The target is a stress-response A/B barrel domain-containing protein from Dickeya: MLFTFKNPYNWSSPAALEAEEITRSHPLHISEIRGWGCGRNITDRAVAADFVVLGMFDTQQDVAAYLVHSNHQVGVEKWKAIAEWNVVDIDLNSDLSHTYGLLRSLGMAGNNCLEVVGD

The starting binder is a nanobody: QVQLQESGGGLVQAGGSLRLSCTASGRTSGIDRMGWFRQAPGKDREFVAAIAWDDGSTDNAGSVKGRFTISRDNAKNTVYLQMNSLKPEDTAVYYCAAAVRPPGLPWFLEIYWGQGTQVTVSS

This is the structural model for those sequences.
């Protein structure tokens, strides 16, 4: 997921800090989450989003359970007030160790991919 | 990979106590935090407690606050759950979980699970 702040919100806004904290805590409350990464934008590029979330799940059913989970919905309500977002859900190769190695290889090659397309 | 081994489950009367242990082995250098979840029959797995590996800060579910205490021994890669004042509704399979930062991906958490240990609280 890629979040872009609506005016006048930014990382100095208390609402943005609250939304970030709730999102970073989701793995503590949502057992379907198998992997989780978050990060703020570090550049001033015009096309850059402000925040990224990468979630990994075993099945599409686990994604569906995550989407309706009450802890996730609290995060959705916080972000809805301050940002717009885009999402892509991809089917990675089912070999988790292969997928894990691929993420590292992309980082080592200097790629800016925040979600990896398997295969 | 990280392997988690739970112990200490069993049968106890209401009002009693149990202590669960979970030891992490394998690639343990990246452990960010460890914790416990539980699953009662026919219910979803729910969060119980977690402890941050660095500073020892804890988080407990409201339903167990004041009754359960999580602690750690970093040298042994072990987390403990002290369960006091047990109630029949605490009956569940208790799962150890670890959030681990893979080498080269310090911004990412990979979640590992134990096989679970049964806790049964009789009325």
């Amino acid at each position: 997921m890629l979040f872009t702040f609506k005016n006048p919100y930014n990382w100095s806004s208390p609402a943005a800090l609250e939304a970030e904290e709730i999102t970073r805590s989701h793995p503590l409350h949502i057992s379907e989450i198998r992997g989780w990464g978050c990060g703020r934008n570090i550049t001033d590029r015009a096309v850059a989003a402000d925040f990224v979330v990468l979630g990994m799940f075993d099945t599409q059913q686990d994604v569906a359970a995550y989407l309706v989970h009450s802890n996730h919905q609290v995060g959705v309500e916080k972000w809805k007030a301050i940002a717009e977002w885009n999402v892509v859900d991809i089917d990675l190769n089912s070999d988790l160790s292969h997928t894990y190695g691929l993420l590292r290889s992309l980082g080592m090659a200097g790629n800016n991919c925040l979600e990896v397309v398997g295969d | 990979q990280v392997q988690l081994q739970e112990s200490g489950g069993g049968l106890v009367q209401a009002g009693g106590s149990l202590r669960l242990s979970c030891t992490a082995s394998g690639r343990t250098s990246g452990i960010d935090r460890m914790g416990w979840f539980r699953q009662a029959p026919g219910k979803d797995r729910e969060f119980v407690a977690a402890i941050a590996w660095d500073d020892g800060s804890t988080d407990n579910a409201g339903s167990v606050k004041g009754r359960f205490t999580i602690s750690r021994d970093n040298a042994k890669n072990t987390v403990y759950l002290q369960m006091n004042s047990l109630k029949p509704e605490d009956t569940a399979v208790y799962y150890c979980a670890a959030a681990v930062r893979p080498p080269g991906l310090p911004w990412f958490l990979e979640i590992y699970w134990g096989q679970g240990t049964q806790v049964t609280v009789s009325s």

The site spans a target loop around Leu28 to Ser31, a strand from Arg34 to Cys38, and nearby Leu54 and Met56. The nanobody's CDR3 loop lies along the strand, while its framework and CDR1 meet the target loop. Numbering is sequential along each chain, and all changes are to the binder. Every structure and binding effect here is computed, not measured.

## Ala50→Asn and Leu105→Phe

Ala50 in CDR2 grazes target Leu28, and Leu105 in CDR3 grazes target Arg104. Is changing them to Asn and Phe predicted to enhance affinity, reduce it or leave it alone?

Enhance it, and this design becomes the running best. Asn50 brushes target Leu28 and His29, while Phe105 rests on target Gly107. Either larger side chain could be improving the fit.

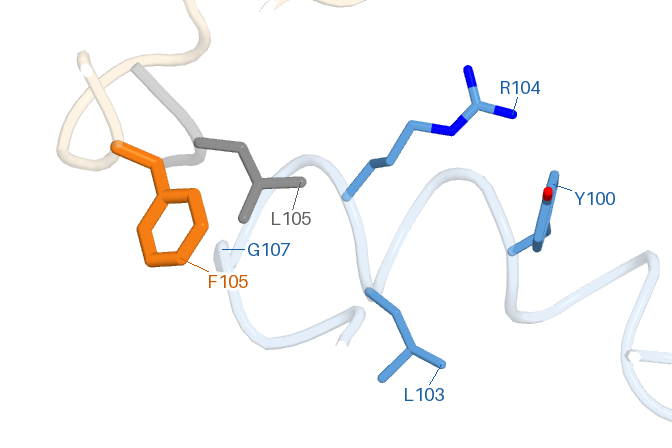
Leu105→Phe near target Tyr100, Leu103, Arg104 and Gly107, with the old side chain gray, the new one orange and target residues blue. Here and below, any dashes link polar atoms that lie close in one sampled model; only those that persist from model to model count as bonds in the text.

## Arg33→Lys

Arg33 in CDR1 lies against target Leu28. Does lysine weaken or strengthen the modelled association?

It strengthens it greatly, and the change is kept. Lys33 only skims target Ser25 and Leu28, but the binder shifts, bringing framework Phe37 onto target Leu28 and Ile30, and Phe47 onto that leucine too. The slimmer side chain probably lets these rings settle against the loop.

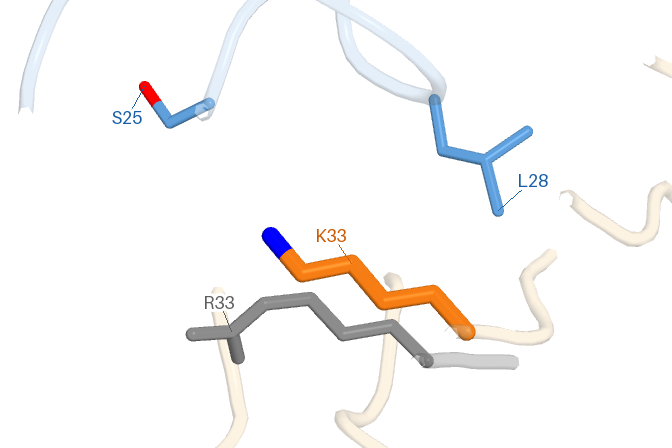
Arg33→Lys beside target Ser25 and Leu28.

## Pro102→Ala, Leu109→Val and Glu110→Met

In CDR3, Pro102 has no lasting contact, Leu109 touches target Pro27 and shares a backbone hydrogen bond with target Trp36, and Glu110 grazes target Arg34. Which way does predicted binding move with all three changed?

Upward, making this the running best. Ala102 brushes target Leu106, Val109 leans on target Trp36 with the bond intact, and Met110 nestles against target Met56 and Met108. Swapping a charge for a greasy chain beside methionines is a plausible cause, though it is not tested alone.

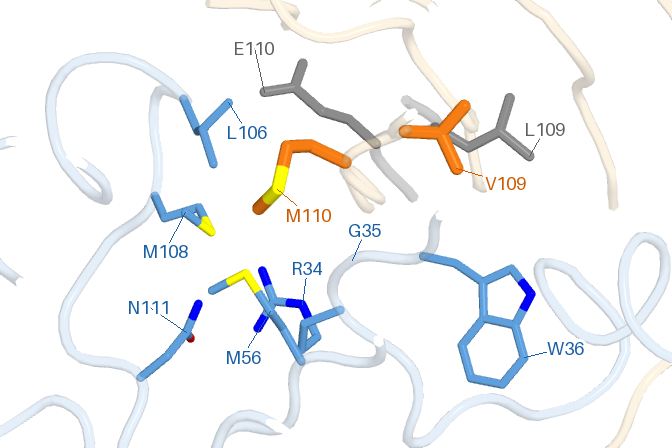
Glu110→Met and Leu109→Val among target Arg34, Trp36, Met56 and Met108.

## Lys33→Asp and Ala98→Leu

Lys33 now rests on target Leu28, which Ala98 in CDR3 just reaches. With Asp and Leu in their places, is predicted binding stronger or weaker?

Much weaker, so neither is kept. Neither new residue holds a contact, and the binder shifts, taking Phe37 off target His29 and Ser31, and Phe47 off that histidine. Reversed charge, added bulk or both may unseat the framework.

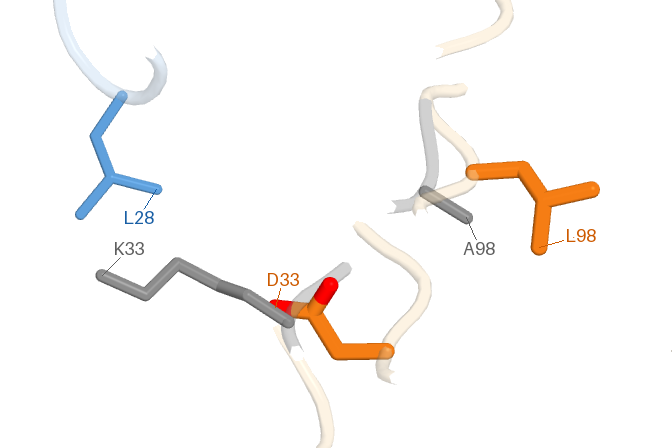
Lys33→Asp and Ala98→Leu around target Leu28.

## Val109→Leu

Val109 meets target Trp36 through both packing and a backbone hydrogen bond. Does restoring leucine count as a predicted gain of binding?

No, it is about neutral, and valine stays. The bond survives, although the packing goes and binder Ile111 leaves target Leu28. The backbone seems to matter more here than the choice between these two side chains.

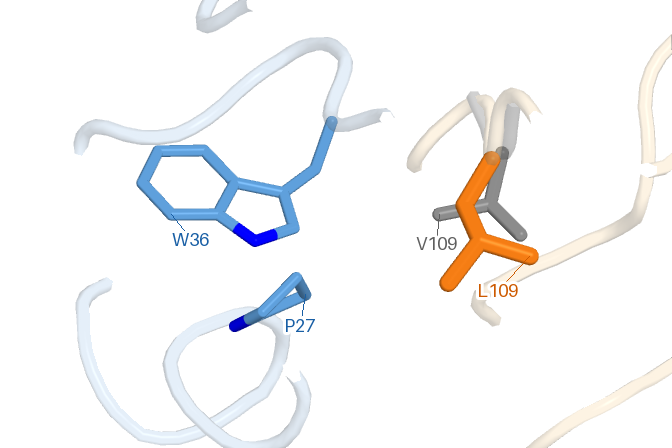
Val109→Leu beside target Pro27 and Trp36.

## Met34→Pro, Gly35→Arg and Ile111→Pro

The binder's Met34 and Gly35, in CDR1, lightly touch target Leu28. Its Ile111 sits against target Leu28 and Arg34, pairing backbones with the latter. Are these changes expected to be affinity-enhancing, affinity-reducing or neutral?

Strongly reducing, and they are dropped. The binder cannot be placed reliably, so no contacts explain the result. Proline cannot donate a backbone hydrogen bond, and arginine needs far more room than glycine, so both pairing and folding may suffer.

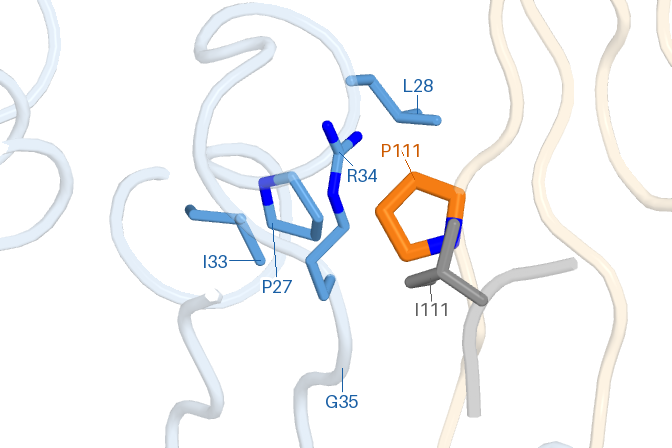
Ile111→Pro with target Pro27, Leu28 and Arg34.

## Phe108→His

Phe108 in CDR3 covers target Gly35, Trp36, Gly37, Leu54 and Met56. Does histidine strengthen or weaken the predicted association?

It weakens it, so phenylalanine stays. His108 still lies on the strand and hydrogen-bonds to the backbone of target Trp36 and Gly37, but loses target Leu54 and Met56. The polar bonds apparently fail to repay the lost hydrophobic contact.

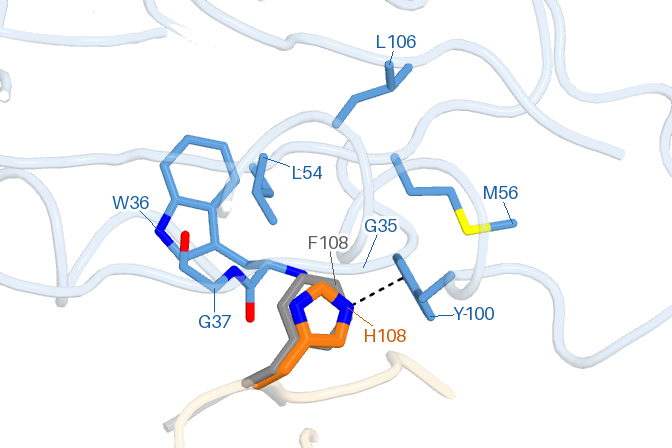
Phe108→His over target Gly35, Trp36, Gly37, Leu54 and Met56.

## Ile111→Asp and Tyr112→Asn

Ile111 bridges target Leu28 and Arg34, while its neighbour Tyr112 has no lasting contact. In which direction, if any, do Asp and Asn move computed binding?

Sharply downward, and the running best stands. Asp111 keeps the backbone bond but loses the packing, Asn112 finds no steady partner, and binder Phe37 leaves target Leu28. Despite new contacts from binder Trp107 and Met110, a charge in place of isoleucine probably suits this spot poorly.

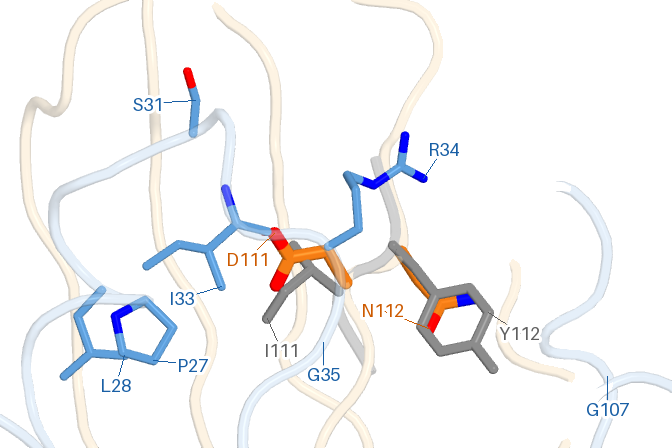
Ile111→Asp and Tyr112→Asn near target Leu28, Ser31 and Arg34.

## Ile111→Tyr

This design changes only the isoleucine lying against target Leu28 and Arg34. Which word fits its predicted binding, stronger or weaker?

Weaker, so isoleucine remains. Tyr111 still hydrogen-bonds to target Arg34 but leans on target Pro27. The binder shifts, gaining some contacts while Lys33 leaves target Leu28 and Phe37 leaves target His29 and Ser31. The ring may be too large for the earlier fit.

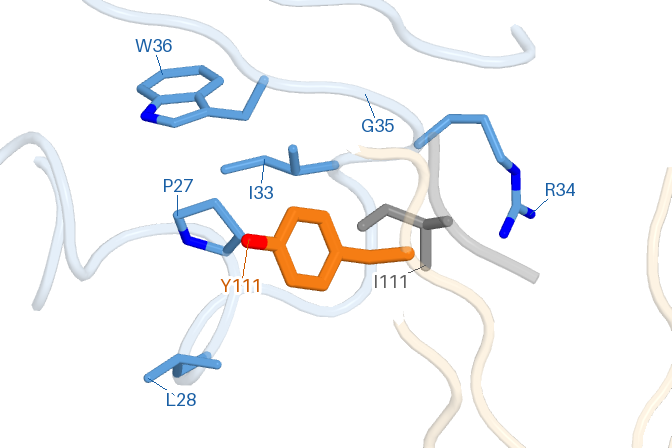
Ile111→Tyr beside target Pro27, Leu28 and Arg34.

## Asn50→Ala, Phe105→Leu and Met110→Glu

Asn50 now touches target Leu28 and hydrogen-bonds to its backbone, Phe105 meets target Leu106, and Met110 meets target Met56 and Met108. Is returning all three to their starting residues a predicted gain?

No, it loses binding and is discarded. Ala50 cannot make the hydrogen bond, Leu105 keeps its contact, and Glu110 holds target Met108 but not Met56. Binder Lys33 also slips off target Leu28. The missing bond and methionine contact are likely costs, in unknown proportions.

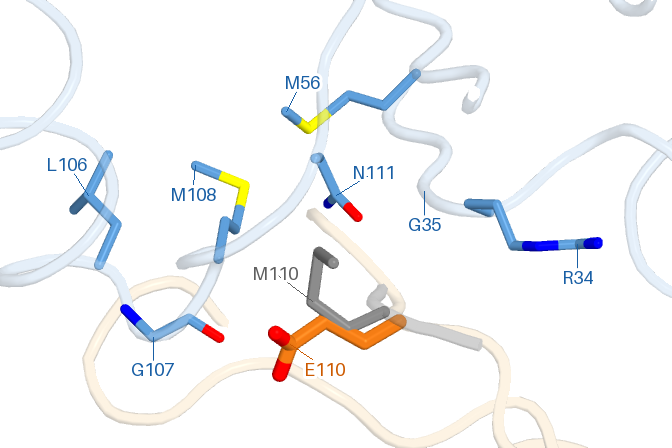
Met110→Glu near target Arg34, Met56 and Met108.

## Ala102→Met and Tyr112→Leu

Ala102 skims target Leu106, and binder Tyr112 has no steady partner. Do Met and Leu enhance predicted affinity, reduce it or leave it level?

They leave it about level, and the running best is unchanged. Met102 reaches target Met108 and Leu112 grazes target Asn112, while binder Phe105 loses target Leu106. These may be offsetting trades at the edge of the interface.

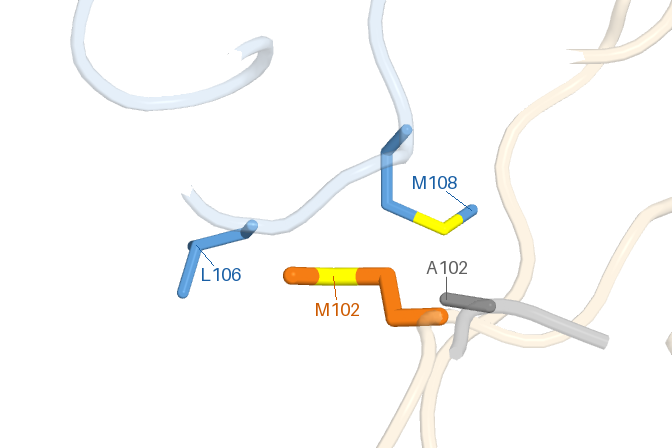
Ala102→Met beside target Leu106 and Met108.

## Asp59→Ala, Phe108→Ser and Met110→Gly

Asp59 in CDR2 hydrogen-bonds to target His29, while Phe108 and Met110 together cover the target's strand, Leu54, Met56 and Met108. Does shrinking all three weaken or strengthen the modelled association?

It weakens it greatly, and none is kept. Ala59 loses the bond, and Ser108 and Gly110 merely brush the strand. Uncovering the hydrophobic patch probably hurts, though the lost bond may contribute.

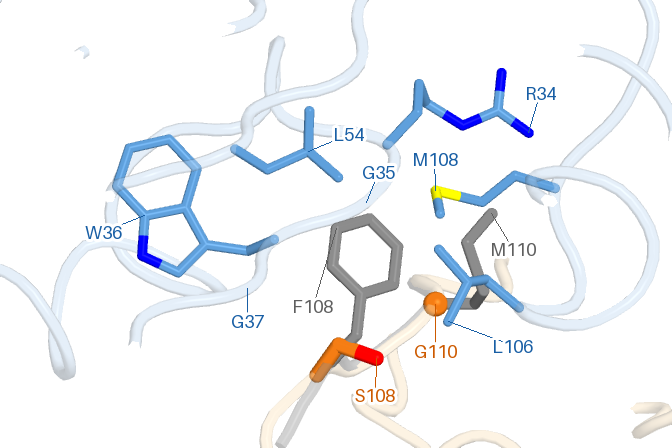
Phe108→Ser and Met110→Gly over target Arg34 to Gly37, Leu54 and Met108.

## Gly35→Asp, Phe108→Trp and Val109→Arg

Binder Gly35 grazes target Leu28, Phe108 covers the strand and hydrophobic patch, and Val109 leans on target Trp36. Where does predicted binding go with these changes?

Far down, so the running best holds. Trp108 keeps phenylalanine's contacts, and Arg109 keeps the backbone bond without the packing. Target Leu28 loses its bond to binder Asn50 and its contact with binder Ala99 and Ile111. That hints at trouble from nearby Asp35, but no change is isolated.

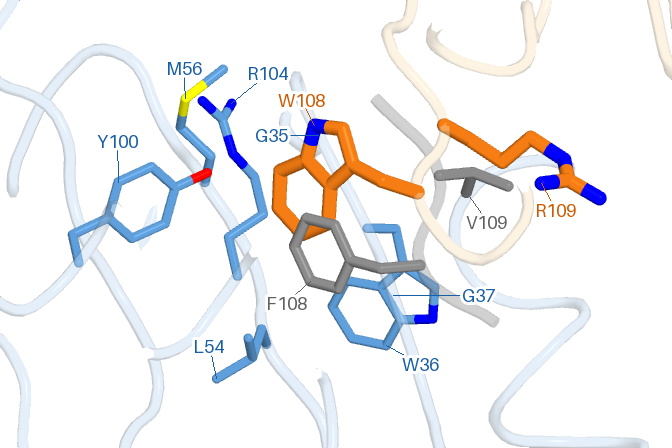
Phe108→Trp and Val109→Arg near target Trp36, Leu54 and Met56.

## Phe108→Ser and Met110→Phe

Phe108 spans the strand and target Leu54 and Met56, and Met110 touches target Met56 and Met108. With the aromatic ring moved two positions along, is expected binding stronger or weaker?

Far weaker, and the design is set aside. No reliable bound arrangement emerges, leaving no contacts to interpret. A ring at binder position 110 apparently cannot substitute for one at 108.

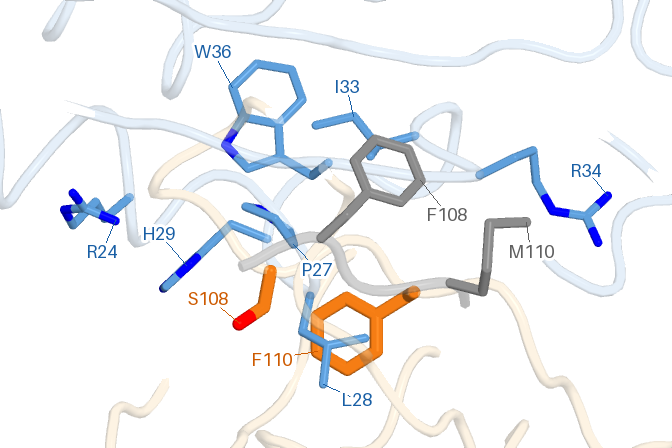
Phe108→Ser and Met110→Phe laid onto the earlier design's pose, with target Leu28, Arg34 and Trp36.

## Lys33→Met, Gly35→Phe and Ala99→Val

The binder's Lys33 and Ala99 rest against target Leu28, and its Gly35 just reaches it. Should this more hydrophobic trio count as a predicted gain of binding?

No, it is a large loss and is not carried forward. Phe35 meets target Leu28, but Met33 and Val99 hold no contact. Binder Phe37 loses target His29 and Ser31, and Phe47 loses that histidine too. Extra bulk may prop the framework away from the loop.

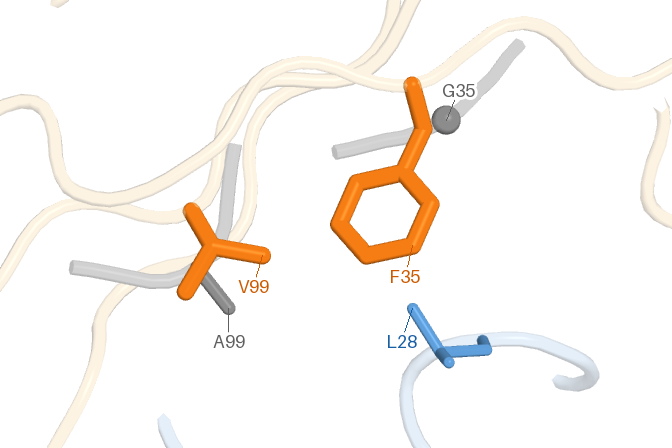
Gly35→Phe and Ala99→Val around target Leu28.

## What this target wants

The best design carries Arg33→Lys, Ala50→Asn, Pro102→Ala, Leu105→Phe, Leu109→Val and Glu110→Met. Its interface is confidently modelled, and its predicted binding is far better than the starting nanobody's: QVQLQESGGGLVQAGGSLRLSCTASGRTSGIDKMGWFRQAPGKDREFVANIAWDDGSTDNAGSVKGRFTISRDNAKNTVYLQMNSLKPEDTAVYYCAAAVRAPGFPWFVMIYWGQGTQVTVSS

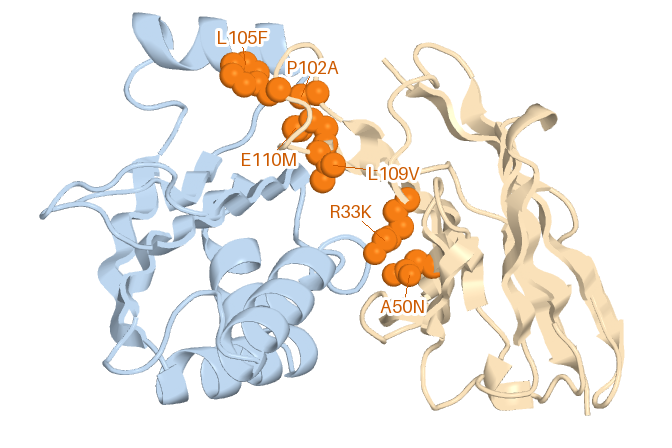
The final complex, with the target pale blue, the binder pale orange and side chains that differ from the start as orange spheres.

Along the target's strand, the predictions favor backbone pairing through binder positions 109 and 111, supported by hydrophobic side chains. That means phenylalanine at 108 to reach target Leu54 and Met56, isoleucine at 111, and probably methionine at 110. Valine and leucine both serve at 109, and positions 102 and 112 appear more forgiving.

At the target's loop, they favor lysine at binder position 33, small residues at 35, 98 and 99, and hydrogen-bonding side chains at 50 and 59, with the rings of Phe37 and Phe47 seated close. Apart from lysine over arginine, these loop preferences rest on combined changes.

The predictions argue against crowding target Leu28, placing acidic residues near it, putting proline in the paired stretch, or trading the hydrophobic side chains at binder positions 108, 110 and 111 for small or polar ones.